Mutational analysis of a minibinder against an AGAP004197-PA-like protein

The site on this AGAP004197-PA-like protein from Protostomia posed a mixed chemical problem: a binder had to cover nonpolar strand and helix side chains while accommodating lysines and arginines in the surrounding loops. All structures and binding effects described here were predicted by computation, and none was measured experimentally.

Target sequence, possibly a single domain: MLHRKADIALIGLAVMGQNLILNMDSKGFVVCAYNRTVDKVTHFLENEAKGTNIIGASSLQDMVNKLKKPRKIMMLVKGKRNVGQHVRAGSIGP

Starting binder, 91 residues: MLEELKGMIVEVYEENGKYYIRVGDKDYEVPGIKNLEDKAILLVKLKGKFYVIIINEEGNPYFALLKPTLKLRKISEDEAFDIIDEAIEEQ

Predicted starting complex, target first:
């Protein structure tokens, strides 16, 4: 039986992304990890994330359906100013 | 540098039967999509412009330049990741 639905998904499993996912897990969040190269998700789960509550996705559809509502996704970018993170959808109206 | 944009938080709301994305203090209408609150939304910056990728429950991504009224275009998963990868590599 799978764990509960994820609180947030993070796309991108470079070192900074992995560290953020592991940090969120340590604070009790259920994180869905996804990456364009799905083998990197498997590797992460079997190694750095072994023994955690972190779950992986195998496709964009899988990722979205593993998220509780409202669905939140993010990515971390490297470099000086191009930070493209989305934390949230489904906030309240005006 | 705007510190609230480090996580680039996008809010979704509905008003008078229309859906909007709020980024900072600006609102952007998202026509032609229902239940926007159920979708996953990613804000992406490329070459000084902001874009959104909206992913529905079927995993189908839609793409638009962030403008007062969005014109969503369905894209492939590969195209979505090309955009995401470019945003990650662009500083």
């Amino acid at each position: 039986m799978l764990h509960r639905k994820a609180d947030i998904a993070l796309i991108g499993l470079a070192v900074m992304g992995q560290n953020l996912i592991l940090n969120m897990d340590s604070k009790g969040f259920v994180v869905c990890a996804y990456n364009r190269t799905v083998d990197k998700v498997t590797h992460f789960l079997e190694n750095e994330a072994k023994g955690t509550n972190i779950i992986g996705a195998s496709s964009l559809q899988d990722m979205v359906n593993k998220l509780k509502k409202p669905r939140k996704i993010m990515m971390l970018v490297k470099g000086k100013r191009n930070v493209g993170q989305h934390v949230r959808a489904g906030s309240i109206g005006p | 540098m705007l510190e609230e944009l480090k996580g680039m938080i996008v809010e979704v709301y509905e008003e008078n039967g229309k859906y909007y994305i709020r980024v900072g203090d600006k609102d952007y209408e998202v026509p032609g999509i229902k239940n926007l609150e159920d979708k996953a939304i990613l804000l992406v910056k490329l070459k000084g412009k902001f874009y959104v990728i909206i992913i529905n429950e079927e995993g189908n991504p839609y793409f638009a330049l962030l403008k007062p009224t969005l014109k969503l275009r369905k894209i492939s998963e590969d195209e979505a990741f090309d955009i995401i990868d470019e945003a990650i590599e662009e500083q």

Target residues are labelled as such; all others belong to the binder. Initially, strand residues A40, L42 and V44 covered target I73 to M75, and I55 lay against target L60 and V64. On the second helix, F81 met a patch around target Y34, while D78, D82 and D85 paired with target R36. Each step was compared with the baseline, the best design up to that point.

Step 1. V44F/A87L made predicted affinity fall sharply. Strand residue F44 still met target M75, while L87, on the second helix, engaged target V77 and formed a backbone hydrogen bond with target K78. The binder shifted and L42 lost target M74, suggesting that the added bulk fitted poorly.

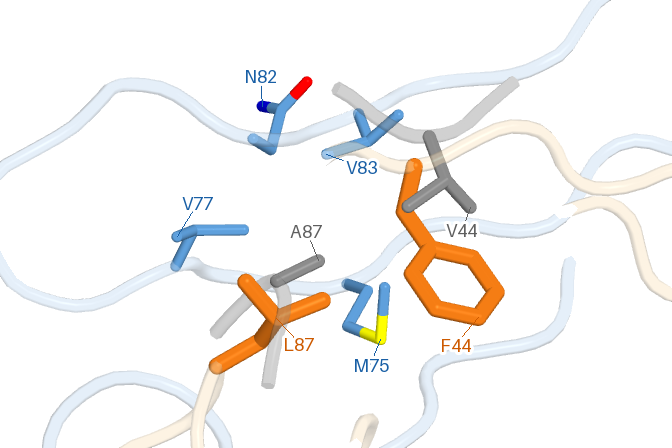
V44F/A87L near target M75 and V77, with old side chains gray, new ones orange and target residues blue. Only one of the repeated predictions is pictured each time, with dashes for its possible hydrogen bonds; the text counts only contacts that most of the models share.

Step 2. I55Q/E77R/D78I was much less likely to bind, by the model. No reliable complex emerged. The mutations put a polar group where I55 had met target L60 and V64, reversed the charge of a hydrogen-bond partner of target Y34, and removed an acid from target R36; any could have contributed.

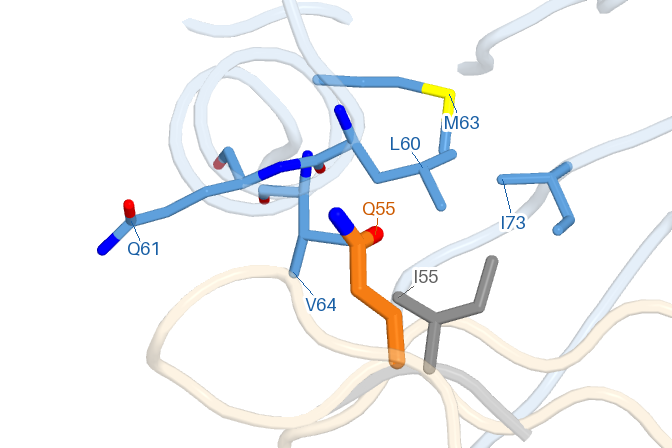
I55Q laid onto the earlier pose, near target L60 and V64.

Step 3. E57D/I88L ranked about level with the baseline, which was retained. The shorter loop acid lost the backbone hydrogen bond to target N65 but paired with target K69 and R71, as D38 gave up its salt bridge. Residue 88 traded target V77 for target M75. These exchanges apparently balanced.

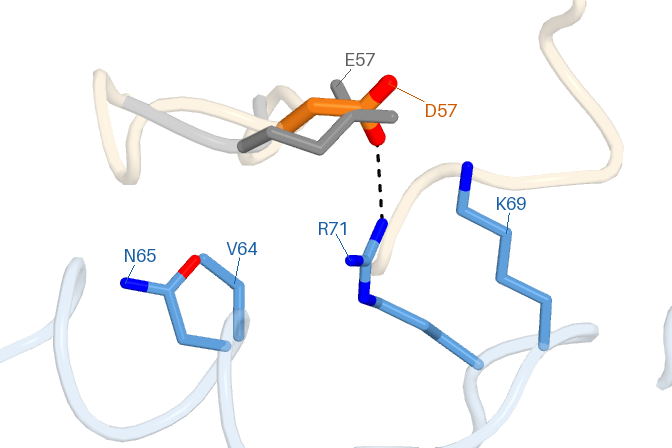
E57D with target N65, K69 and R71.

Step 4. G7A/D82K was predicted to diminish binding. A7, on the first helix, only grazed target H86. K82 replaced a salt bridge to target R36 with a like charge, and D78 lost its backbone hydrogen bond to that arginine, making the charge reversal the likelier cause.

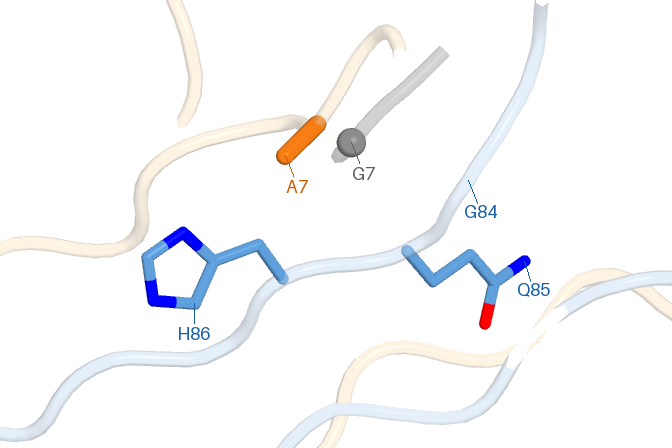
G7A beside target Q85 and H86.

Step 5. Y13Q/A87L/E90L ranked far lower. Positions 13 and 90 stayed peripheral, whereas L87 pressed against target M75 and V77, which alanine had only brushed. L42 lost target M74 and E57 its salt bridge to target R71, perhaps because a larger residue 87 disturbed the fit.

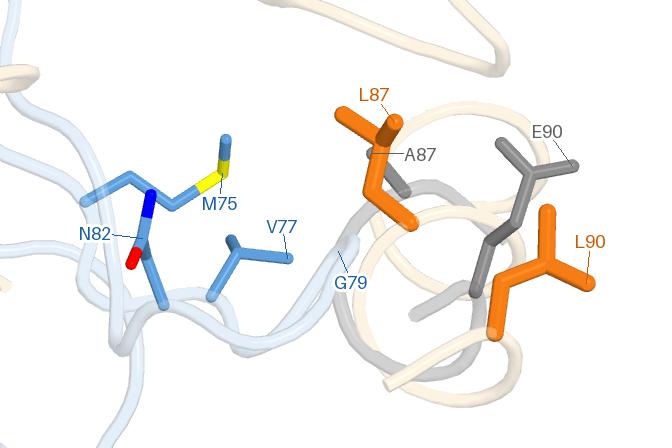
A87L/E90L near target M75, V77 and G79.

Step 6. With E11T/A87Y, predicted affinity fell. Strand residue T11 made only glancing contacts, while Y87 reached target M75 and Q85. L42 again lost target M74, consistent with a large side chain at 87 displacing nearby packing.

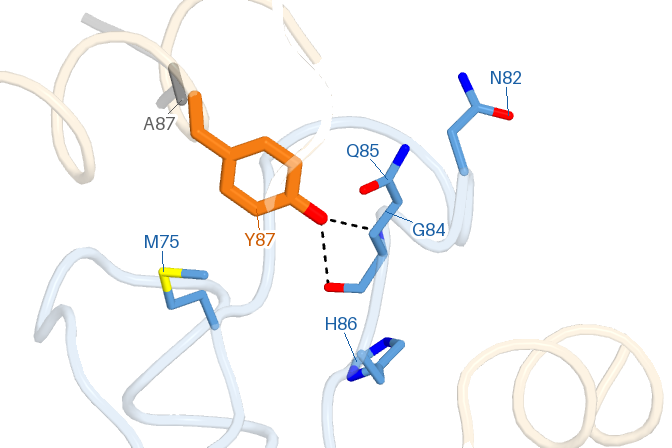
A87Y with target M75 and Q85.

Step 7. L42S/E90Q was predicted to be harmless, but was not carried forward. Serine kept target I73 and M75, I55 gained target I73, and residue 90 lost its faint contact with target K78. The contact with target M74 and the E57 salt bridge disappeared here too, so those losses alone probably did not explain the earlier declines.

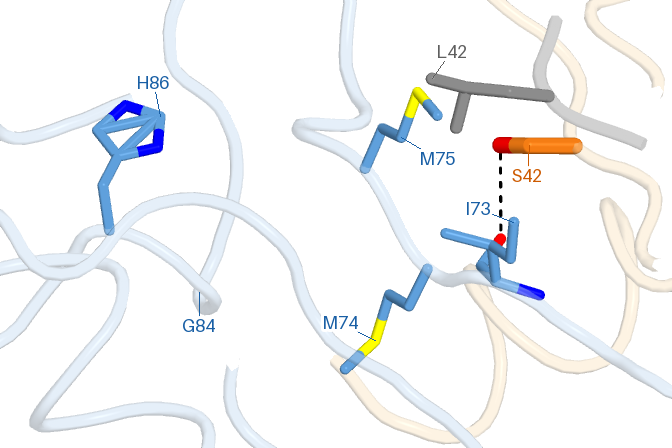
L42S beside target I73, M74 and M75.

Step 8. E11G/I55H was predicted to be very harmful, and gave no dependable pose. As in step 2, a more polar residue replaced the isoleucine facing target L60 and V64. E11 had no stable target contact, but glycine may have loosened its strand.

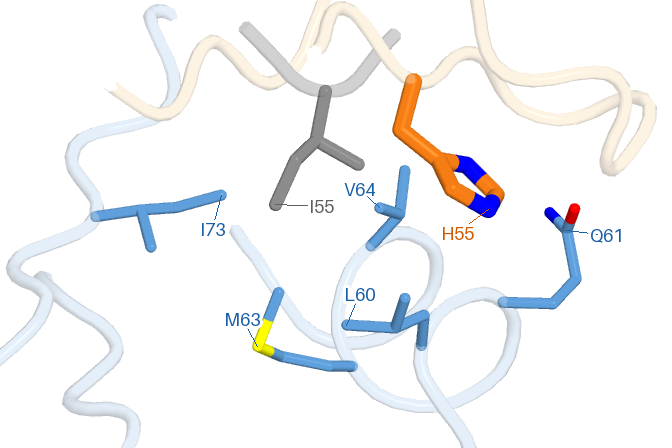
I55H among target L60, V64 and I73.

Step 9. V10P/Q91N was predicted to boost binding and became the baseline. The binder shifted, and loop residue 10, formerly skimming target H86, R88 and A89, settled against target I92. The shorter N91 retained only light contact with target V77 and K78, and E57 lost its salt bridge. Proline may have stiffened the loop while supplying nonpolar contact, although neither mutation was tested alone.

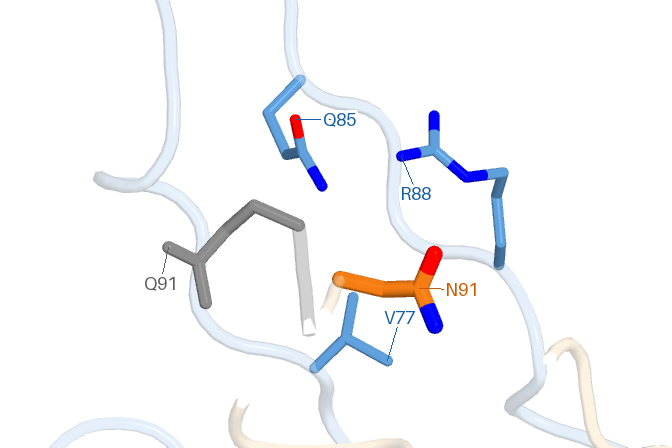
Q91N near target V77, Q85 and R88, with the old binder laid onto the new pose.

Step 10. V44L/E57M/F81T ranked far below the new baseline. F81 had covered target I11, Y34, R36 and L60; the small, polar threonine held none of them. M57 exchanged a backbone hydrogen bond to target N65 for packing against target V64, while L44 kept target M75. The binder moved and D38, A40 and I55 each lost packing, plausibly because an aromatic anchor was gone.

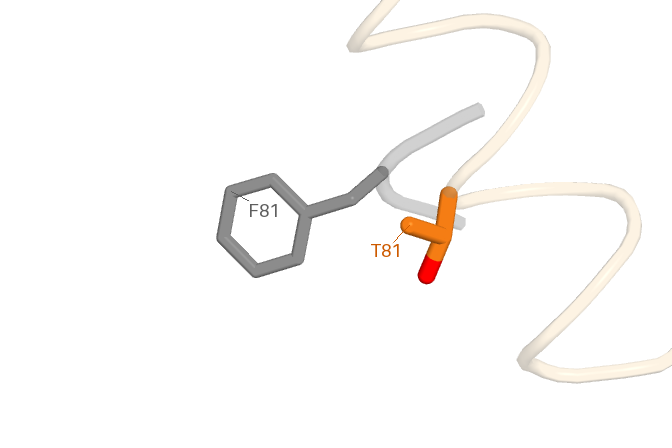
F81T, with the old binder laid onto the new pose.

Step 11. Predicted affinity rose with K39F/F81W/I88E, and all three mutations were carried forward. The broader W81 ring kept the phenylalanine's partners and added target N35. Where I88 had made only loose contacts, E88 lay along target M75 and K78 and formed a backbone-to-backbone hydrogen bond with that lysine, whose charge may also have suited an acid. Loop residue 39 remained marginal. E57 gained salt bridges to target K69 and R71, although V44 lost its packing and E77 and D78 lost hydrogen bonds. No single mutation could be credited.

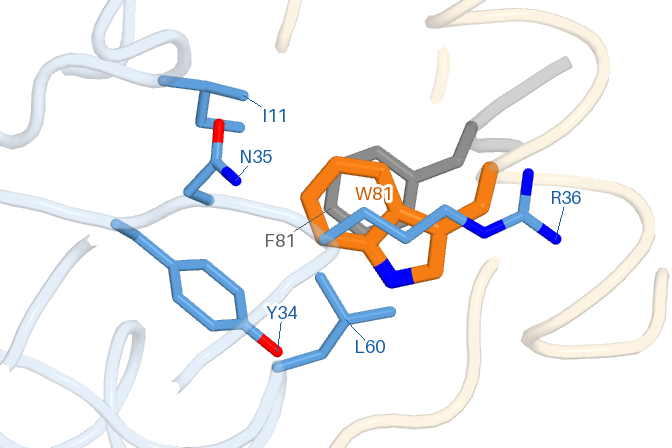
F81W among target I11, Y34, N35, R36 and L60.

Step 12. D82N/E88F/E90R was predicted to diminish binding greatly. N82 reduced the salt bridge with target R36 to a hydrogen bond. F88 met target M75 and V77 but lost target K78, and R90 brought a like charge near target K80. W81 also lost target L60. A less acidic helix probably matched these basic loops poorly.

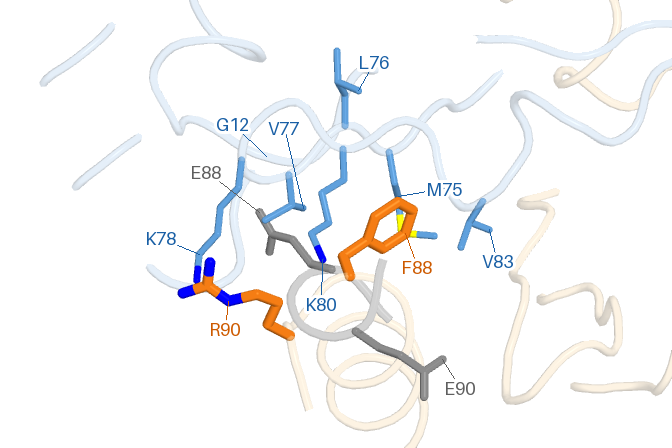
E88F/E90R near target M75, V77, K78 and K80.

Step 13. M1D/M8L/L43I was far less likely to bind, by the model, and could not be placed reliably. M1 had rested on target L20 and M24, a nonpolar surface ill suited to aspartate. M8 had reached target R88 and I92, while L43 had no stable target contact, so altered packing at the interface or within the binder was also possible.

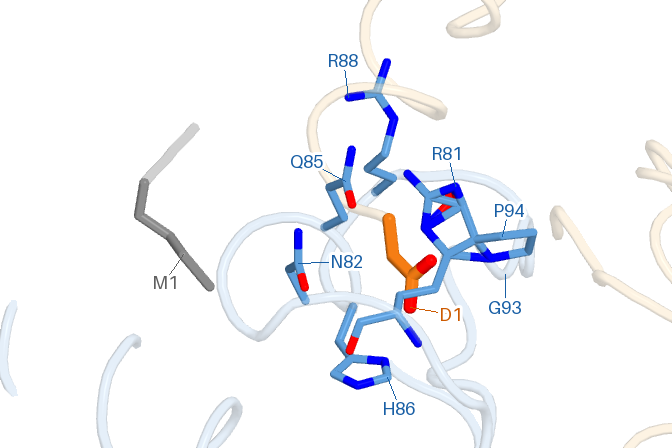
M1D laid onto the earlier pose, with target R81, H86 and R88.

Step 14. F39D/A40M/E90R caused a steep fall in predicted affinity, leaving the pose uncertain. Positions 39 and 90 had offered little contact, but A40 had fitted against target V64 and I73, where methionine may have lacked room. The two charge changes could also have mattered.

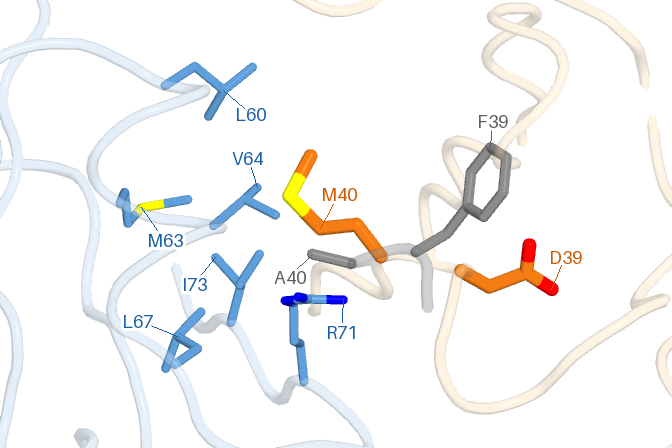
F39D/A40M beside target V64, R71 and I73.

Step 15. E37K/E58D/E77K ranked much lower and yielded no credible complex. Loop residues E37 and E58 had grazed target K69 and Q61, respectively, and E77 had leaned on target L60. Turning two acids into lysines presumably weakened the modelled attraction to this basic site.

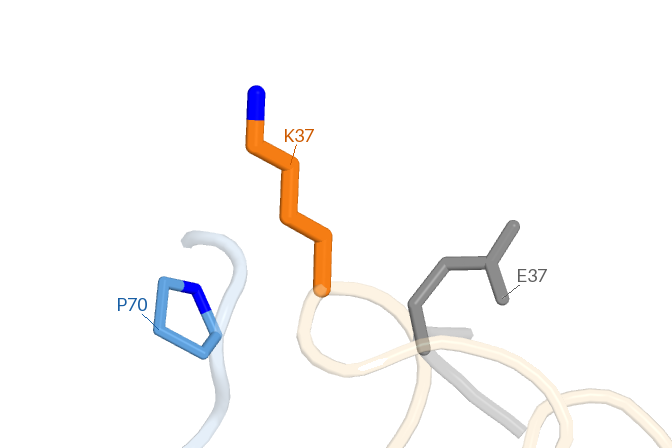
E37K near target P70.

Step 16. L2F/A40V/G59F was predicted to be strongly harmful. With no trustworthy pose, crowding could only be inferred: all three side chains grew, where L2 had met target F29, A40 had met target V64 and I73, and G59 had skirted target L60 and Q61.

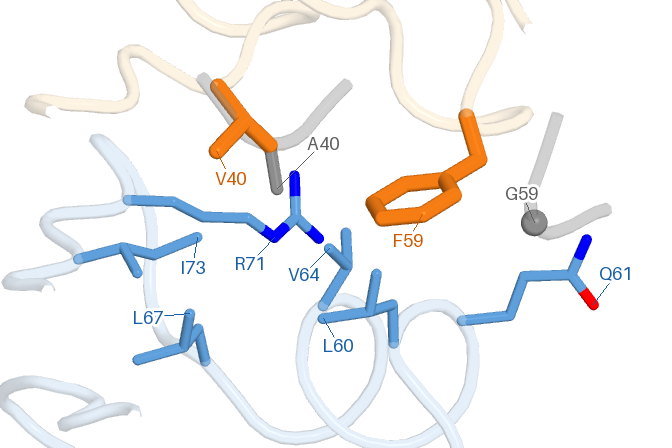
A40V/G59F with target L60, Q61, V64 and I73.

Step 17. For A40G/E58M/A87V, predicted affinity fell markedly, and the binding geometry was unresolved. Glycine removed the methyl group facing target V64 and I73, while valine put a branched, helix-disfavoring residue against target M75. Both may have spoiled close fits, and M58 also removed a peripheral acid.

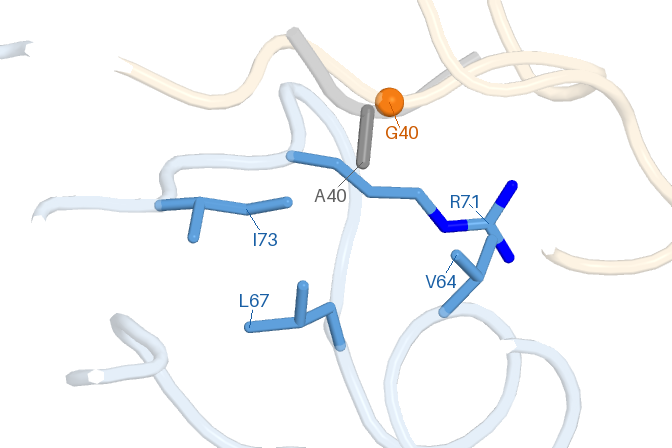
A40G laid onto the earlier pose, beside target V64 and I73.

Step 18. M8L/L43I/E88M ranked far lower, again without a reliable pose. M88 removed the acid beside target K78, and leucine may have lacked the reach of M8 toward target R88 and I92. The recurrence of M8L/L43I from step 13 cast suspicion on that pair without isolating it.

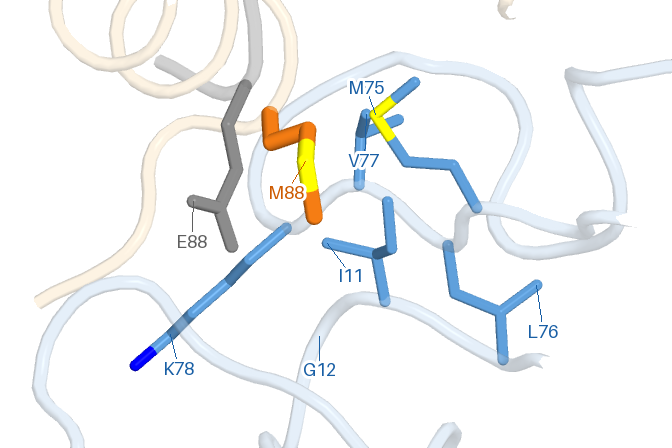
E88M near target M75, V77 and K78.

The best design was that of step 11, carrying V10P/K39F/F81W/I88E/Q91N. It ranked far above the starting binder, and its interface was predicted with confidence.

Final sequence: MLEELKGMIPEVYEENGKYYIRVGDKDYEVPGIKNLEDFAILLVKLKGKFYVIIINEEGNPYFALLKPTLKLRKISEDEAWDIIDEAEEEN

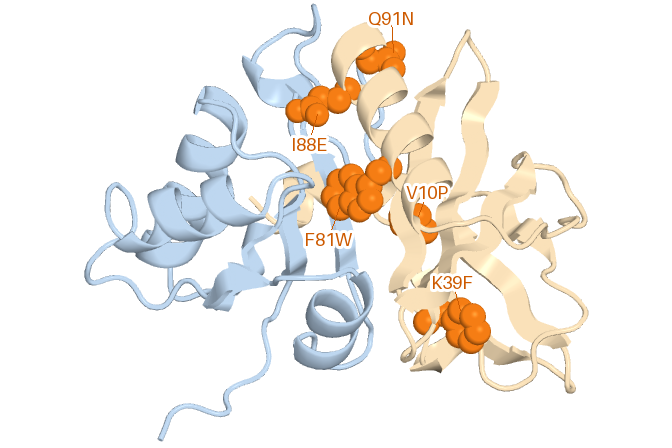
The final complex, with the target pale blue, the binder pale orange and side chains that differ from the start as orange spheres.

Overall, the predictions favored a closely fitted nonpolar center bordered by acids, although mutations always came in groups and individual preferences remained inferences. The center called for a large aromatic at 81 against target I11, Y34 and L60, an aliphatic residue at 55 against target L60 and V64, and alanine at 40 and 87. Position 42 tolerated serine, while M1, L2, L5 and M8 extended the nonpolar contact in a design with proline at 10. At the border, the predictions favored D78, D82 and D85 around target R36, D38 and an acid at 57 near target K69 and R71, and E88 and E89 beside target K78. They disfavored designs that made 55 polar, shrank 81, resized 40, enlarged 87 or replaced acids with basic residues.